Q: The target is acyl carrier protein from Hyphomicrobiales.

Target sequence: MMDVTHNVRAAIQEALQSILERPVELEPEMNIVADFGMDSMAIMDFCMALEDRFDVSIPLDKMAEIESVQDLSRTIETLLAKG

Starting nanobody, numbered sequentially along the chain: EVQLVESGGGLVQAGDSLRLSCTASGRSVDRLPIAWFRQAPGKEREFVSVILARYGATDYADSVRGRFSISADSAKNTVYLQMNSLKPEDTAVYYCAVGRPLYYLNRYSVEGYDHWGQGTQVTVSS

Predicted starting complex, target first:
């Protein structure tokens, strides 16, 4: 059983491992756009899958500010805490 | 459990326009990649277009780019395919489909999609 913080990070890692078809050792500072080789549609699909999994909707202006895995994790965690 | 129902097919003349609809239930079209595929007689099902409605992102097969336009109406939970300048080569059964989570590696092939509608026939006469 995982707490909310671990659950979000695990989901991000799981999604990336699925896309990359290889194990991923996730580091908080990794850049979602630059470090994983995804084109813009893949990035949007990745984000949409996470939004669906956690039943959150990341505001579009907040989406533009997300660069790192830590940024994404923190954003989802904040949205879950409000719910 | 997502369900998809296509409609709007028919018999038209070359040069005509037709709009197909794909209405989803059970899940919001804002949470799913929704694509159109088509299958001509004796051919494999082929990719036509995809939309990620929440982000307004679309893509098209080269054979339809500039003639077809995909869009969504989230209030009606419906995706549309506007088909202009139709050609006899566009004759096919058109299917809408829901992309599986993280469909990225297979977005242009049937393997990327795990729920399909029943299809609607489009026939374009010369």
């Amino acid at each position: 059983m995982m707490d909310v913080t671990h659950n979000v990070r695990a989901a991000i890692q799981e999604a990336l491992q699925s896309i990359l078809e290889r194990p991923v050792e996730l580091e908080p500072e990794m850049n979602i756009v630059a470090d994983f080789g995804m084109d813009s549609m893949a990035i949007m699909d990745f984000c949409m899958a996470l939004e669906d999994r956690f039943d959150v909707s990341i505001p579009l202006d907040k989406m533009a500010e997300i660069e790192s895995v830590q940024d994404l994790s923190r954003t989802i965690e904040t949205l879950l805490a409000k719910g | 459990e997502v369900q998809l129902v296509e409609s709007g097919g028919g018999l038209v003349q070359a040069g005509d326009s037709l709009r197909l609809s794909c209405t989803a239930s059970g899940r919001s079209v804002d949470r799913l990649p929704i694509a159109w595929f088509r299958q001509a007689p004796g051919k494999e099902r082929e990719f036509v277009s995809v939309i990620l409605a929440r982000y307004g992102a679309t893509d098209y097969a080269d054979s339809v780019r500039g003639r077809f336009s995909i869009s969504a109406d989230s209030a009606k939970n419906t995706v549309y395919l506007q088909m202009n300048s139709l050609k006899p080569e566009d004759t096919a059964v058109y299917y809408c489909a829901v992309g599986r989570p993280l469909y990225y590696l297979n977005r242009y092939s049937v393997e990327g999609y795990d729920h399909w509608g029943q299809g609607t026939q489009v026939t374009v006469s010369s």

All structures here are models, and each gain or loss in binding is computed rather than measured.

What does A57G+L102G do? The binder's A57, in CDR2, rests on target M44, and its L102, in CDR3, lies against target A15, I19 and A49.

A: Predicted binding is greatly improved, and this design becomes the current lead. G57 only grazes target M41 and M44, while G102 hydrogen-bonds through its backbone to target S18 and D45. Binder P101 gains contact with target M48 and D52, and binder Y55 with target C47. Removing side chains may let the loops settle closer, though neither mutation can be credited alone.

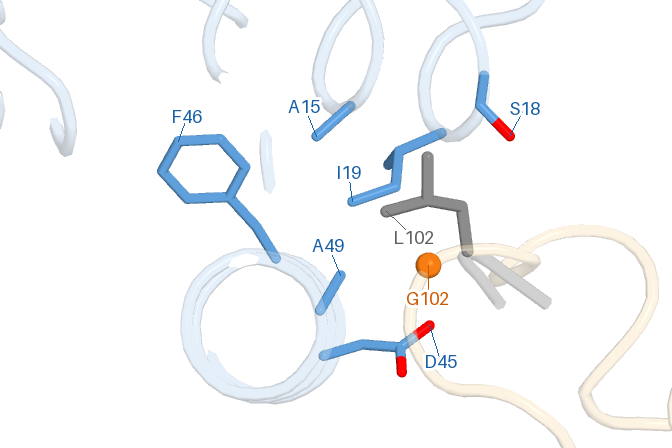
L102G near target S18, I19, D45 and A49, with the old side chain in gray, the new residue in orange and target residues in blue. Here and below, any dashes link polar atoms that lie close in one sampled model; the discussion ignores those that don't recur across predictions.

Q: What about G102Y+V110E? Binder G102 makes those backbone bonds, and V110, also in CDR3, has no lasting target contact.

A: Predicted binding is reduced. Y102 meets target A15, S18 and A49, but the backbone bonds disappear and binder P101 leaves target M48, A49 and D52. E110 makes no stable contact, so the likelier cause is the ring propping the loop away.

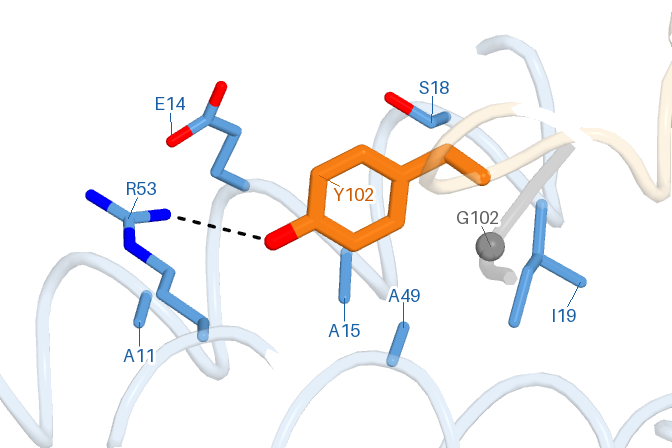
G102Y beside target A15, S18 and A49.

Q: And Y55Q+Y104I? In CDR2, Y55 lies against target M44, C47, M48, L60 and M63 and hydrogen-bonds to E51. In CDR3, Y104 covers target I19, M41, A42 and D45, with hydrogen bonds to D39 and, through its backbone, D45.

A: This pair sharply reduces predicted binding. Q55 keeps target M44, M48 and E51 but misses the rest of the hydrophobic patch. I104 only brushes target S18, E21 and D45, and binder L105 loses target E21. Both rings probably supply coverage that smaller side chains cannot.

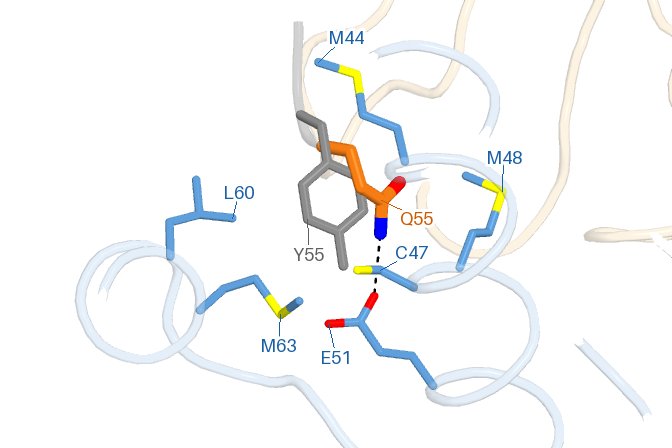
Y55Q among target M44, M48, E51, L60 and M63.

Q: How does P33E+Y55L fare? P33, in CDR1, sits lightly against target D45 and M48, while Y55 spans the methionine-rich patch and bonds to target E51.

A: There is a large reduction in predicted binding. L55 still meets target M44, M48 and M63, but cannot hydrogen-bond to E51. E33 puts a negative charge near target D45, so repulsion may compound the loss.

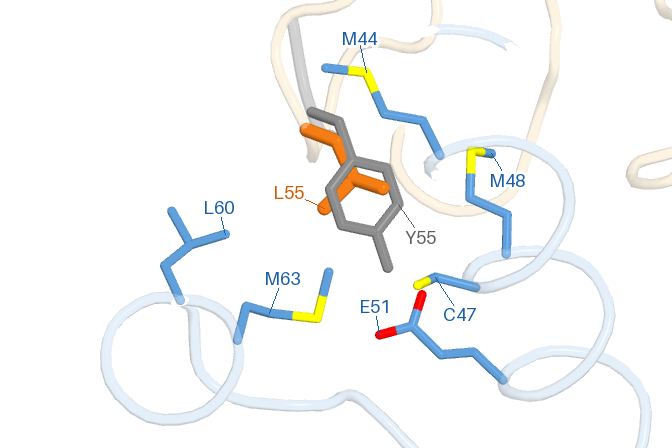
Y55L with target M44, M48, E51 and M63.

Q: What happens with Y55R+Y103F? Binder Y55 occupies that same patch, and Y103, in CDR3, just grazes target D45.

A: Predicted binding is strongly reduced. R55 forms a salt bridge with target E51, bonds to the I58 backbone and touches M44 and L60, but gives up C47, M48 and M63. F103 stays peripheral. A charge pair seems a poor trade for a ring against nonpolar side chains.

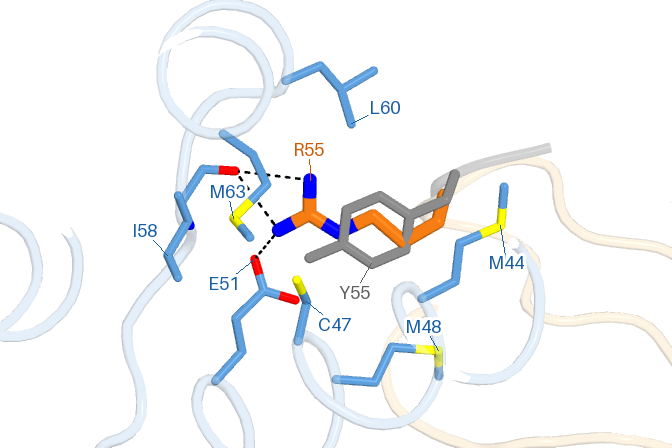
Y55R near target M44, E51, I58 and L60.

Q: What of R54V+Y108F? R54, in CDR2, lies along target E51 and S57, forming a salt bridge with E51 and a hydrogen bond to the I58 backbone. Y108, in CDR3, brushes target M41.

A: The design shows much reduced predicted binding. V54 only skims target L60, F108 has no persistent contact, and binder Y104 loses target I19. Valine is short and uncharged, so the missing polar bonds at 54 are the likely main cost.

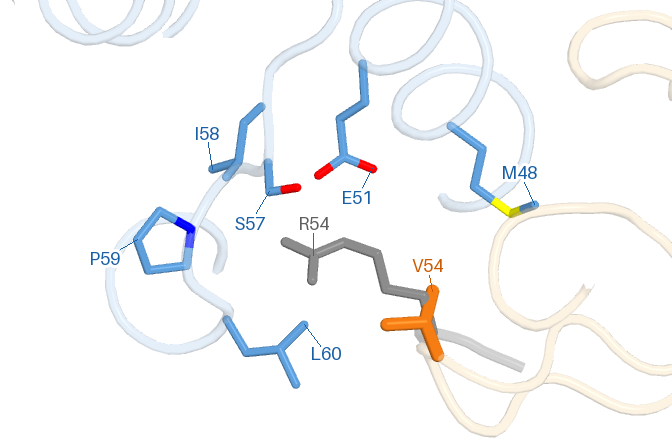
R54V near target E51, S57, I58 and L60.

Q: And P33I+R54K? Binder P33 lightly contacts target D45 and M48, and R54 engages target E51, S57 and I58.

A: Predicted binding is improved, making this the current lead. I33 rests on target M48. K54 keeps the bonds to target E51 and the I58 backbone, hydrogen-bonds to S57 and reaches L60. Some contacts go, including binder Y104's backbone bond to target D45. Better nonpolar contact at 33, a better-fitting positive group at 54, or both could account for the gain.

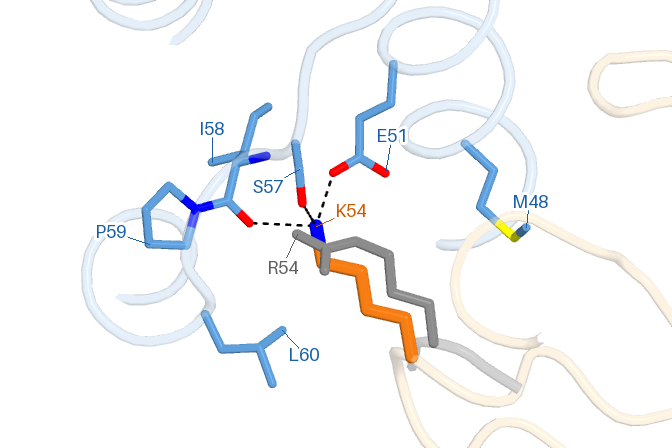
R54K with target E51, S57, I58 and L60.

Q: What does L32N+G102R do? L32, in CDR1, grazes target M48, and G102's backbone bonds to target S18 and D45.

A: It reduces predicted binding. N32 remains marginal, and R102 merely brushes target A49, without the backbone bonds. Binder R27 loses its salt bridge to target D52, and binder I33 and Y104 leave target M48 and I19, respectively. Although binder Y103 gains contacts, the long side chain appears to unsettle the fit.

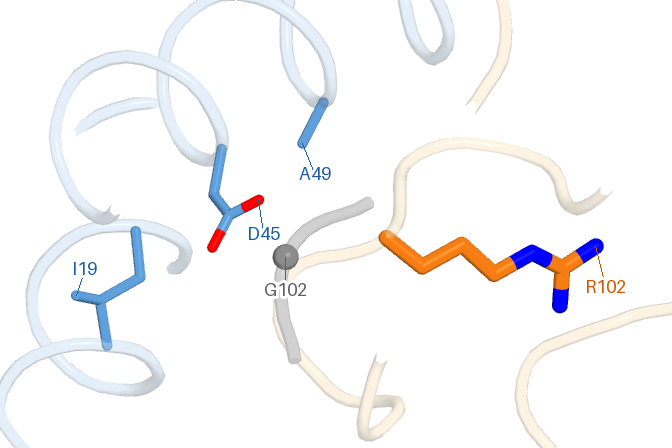
G102R near target I19, D45 and A49.

Q: How about L52S+Y55F? L52, in CDR2, lies on target M44, D45 and M48, and Y55 covers the hydrophobic patch while bonding to target E51.

A: Predicted binding is reduced, and the binder shifts on the target. S52 hardly reaches target M41 and M44, while F55 sits against target S40, M44, M63 and A64. Binder R31 trades target D55 and V56 for E51 and I58. The lost leucine and the lost hydroxyl may both have helped fix the orientation.

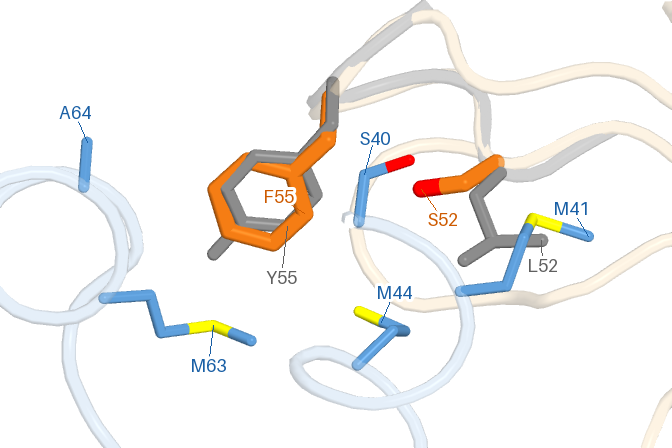
Y55F+L52S near target S40, M41, M44, M63 and A64, with the old binder laid onto the new pose.

Q: And L32Y+Y55G? Binder L32 is at the edge of target M48, and Y55 reaches from target M44 to M63.

A: Predicted binding is heavily reduced. G55 retains only a faint contact with target L60, and Y32 still just grazes M48. Binder I33 and L52 also lose target M48. Removing the ring probably leaves the hydrophobic patch largely uncovered.

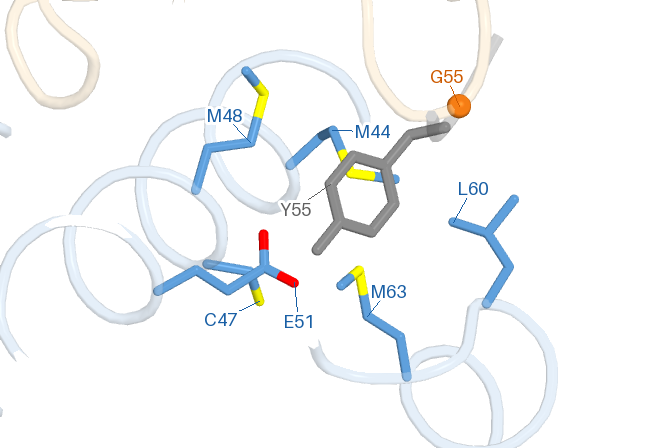
Y55G beside target M44, M48, E51, L60 and M63.

Q: What comes of G102S+R107G? Binder G102 bonds to target S18 and D45, and R107, in CDR3, forms a salt bridge with that same aspartate.

A: The result is reduced predicted binding. S102 only skims target D45 and A49, G107 makes no stable contact, and binder Y104 loses target I19 and D39. Even serine may disturb this loop, but its effect cannot be separated from the missing salt bridge.

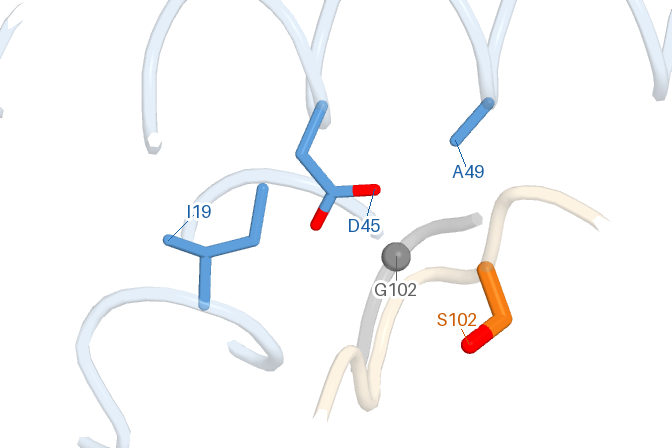
G102S near target I19, D45 and A49.

Q: What about L105N+N106E, both in CDR3? L105 rests against target E21, and N106 has no lasting target contact.

A: Predicted binding is improved, and these mutations join the current lead. N105 stays against target E21 and adds a hydrogen bond, while binder P101 regains target D52. An amide plausibly suits a carboxylate neighbor better than leucine does. E106 makes no stable contact, so the contacts leave its contribution unexplained.

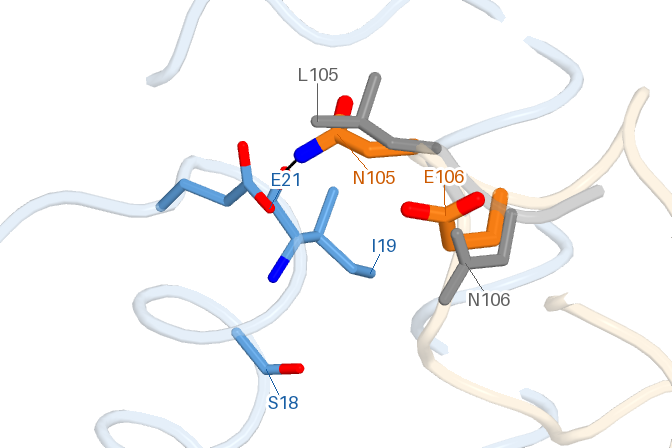
L105N+N106E near target S18, I19 and E21.

Q: And T58D+R107K? T58, in CDR2, brushes target M41, and R107 pairs with target D45.

A: These reduce predicted binding. D58 remains marginal, and K107 keeps the salt bridge and touches target M41, but binder Y104 loses contacts with target D39, M41 and D45. Arginine may support that tyrosine better, although adding an aspartate near an acidic target could also hurt.

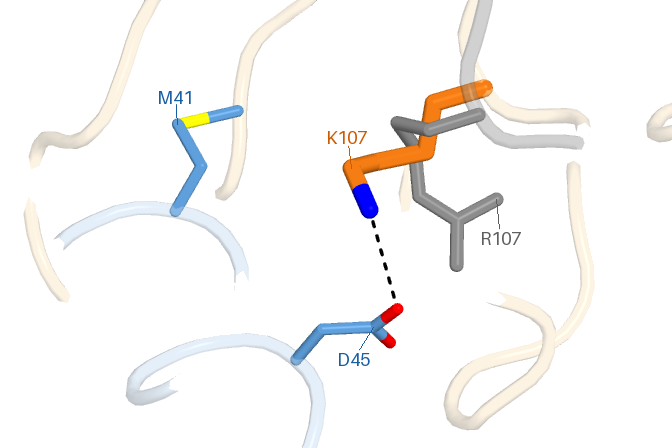
R107K with target M41 and D45.

Q: How does K54R+G102L fare? Binder K54 engages target E51, S57, I58 and L60, and G102's backbone bonds to target S18 and D45.

A: Predicted binding is reduced. R54 keeps target E51 and I58 and meets M48, but loses S57 and L60. L102 contacts target A15, S18, I19 and A49 and keeps the backbone bond to D45, though not the one to S18. Binder P101 leaves target M48 and A49, suggesting that the leucine's contacts come at its neighbor's expense.

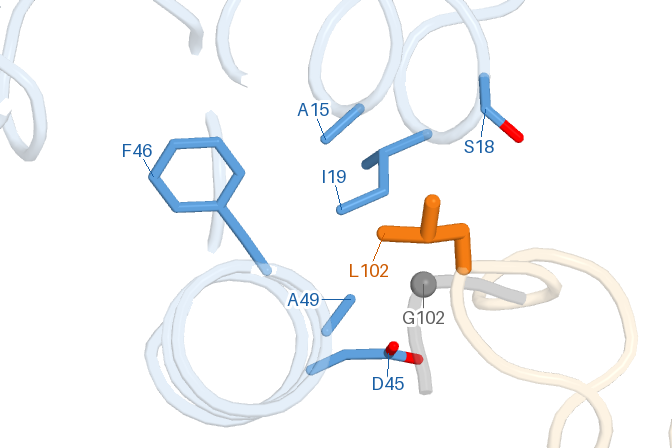
G102L among target A15, S18, I19, D45 and A49.

Q: What does L32F+G57F do? Binder L32 grazes target M48, and G57 lies lightly over target M41 and M44.

A: It causes a steep reduction in predicted binding. F32 stays peripheral. F57 presses on target M41 and M44, but binder K54 and Y55 lose their hydrogen bonds to target S57 and E51, respectively. The added bulk may push CDR2 out of alignment.

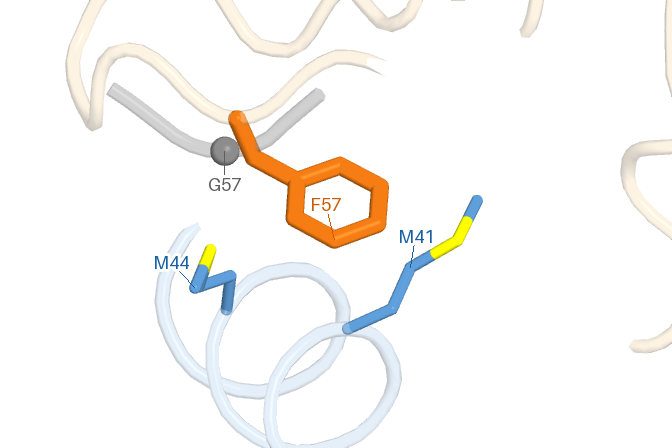
G57F against target M41 and M44.

Q: And K54R+G57A? Binder K54 bonds to target E51, S57 and I58 and touches L60, while G57 skims target M41 and M44.

A: Predicted binding is reduced. A57 rests on target M44. R54 keeps its bonds to target E51 and I58, but loses the S57 hydrogen bond and the L60 contact. Lysine may fit this site better, or even a methyl group at 57 may be unwelcome.

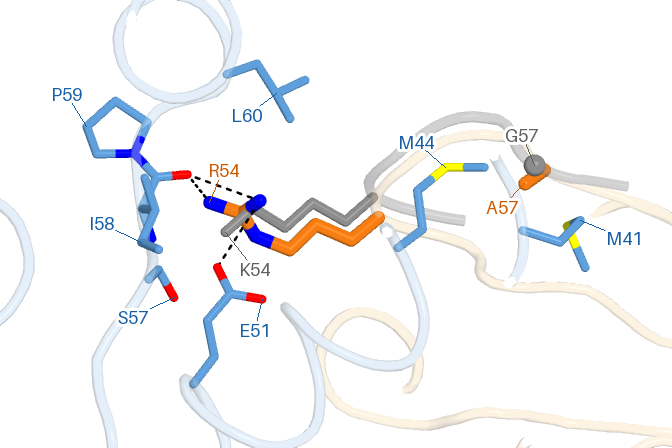
K54R+G57A with target M44, E51, S57, I58 and L60.

Q: What about L32M+Y55K? Binder L32 brushes target M48, and Y55 lies on target M44, M48, L60 and M63 and bonds to E51.

A: Predicted binding is greatly reduced. M32 remains marginal. K55 touches target M44 and M48 and forms a salt bridge with E51, while binder K54 loses target E51, I58 and L60. The adjacent lysines probably compete for the glutamate, and the ring's coverage is gone too.

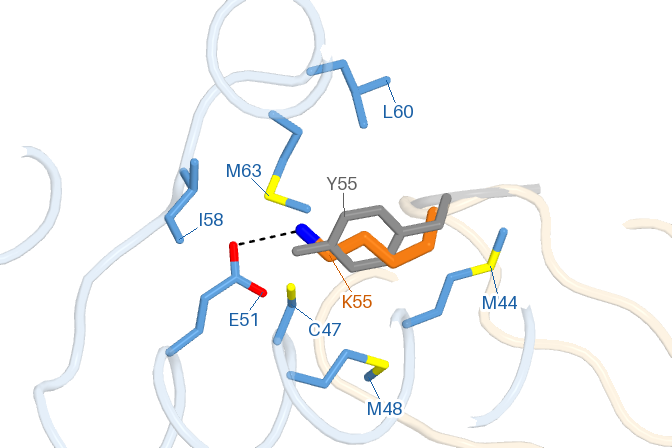
Y55K near target M44, M48, E51, L60 and M63.

Q: Which design is best overall?

A: The one carrying P33I+R54K+A57G+L102G+L105N+N106E. Its predicted binding is greatly improved over the start, and its interface is modelled with confidence.

Final sequence: EVQLVESGGGLVQAGDSLRLSCTASGRSVDRLIIAWFRQAPGKEREFVSVILAKYGGTDYADSVRGRFSISADSAKNTVYLQMNSLKPEDTAVYYCAVGRPGYYNERYSVEGYDHWGQGTQVTVSS

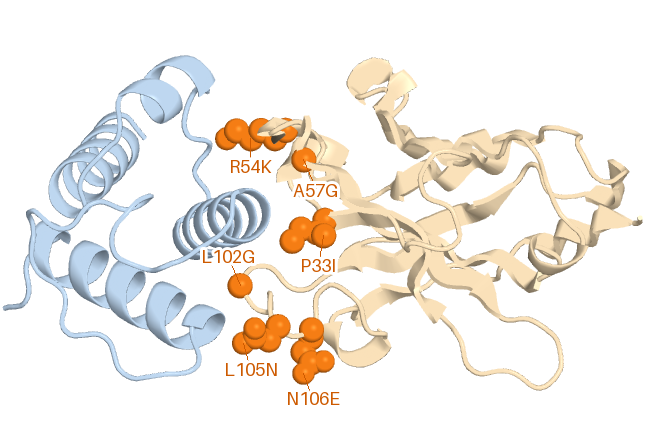
The whole final complex, with the target in pale blue, the binder in pale orange and side chains that differ from the start as orange spheres.

Q: What does this target want from a binder?

A: The predictions favor a nonpolar center ringed by polar bonds, though paired mutations make each position's role an inference. Binder Y55 covers target M44, M48, L60 and M63 while bonding to E51, and every design replacing it fares worse. Binder I33, L52 and P101 add nonpolar contact around target M48, and Y104 covers target I19, M41 and A42 while bonding to D39.

The acidic rim suits positive charges and hydrogen-bond donors: binder R27 for target D52, R31 for D55, K54 for E51, R107 for D45 and N105 for E21. Glycine is favored at binder 57 and 102, where the loops seem to need a close approach.

The predictions argue against adding side chains at those glycines, replacing the tyrosines at binder 55 and 104, removing the positive charge at 54 or 107, and placing an acidic residue near target D45.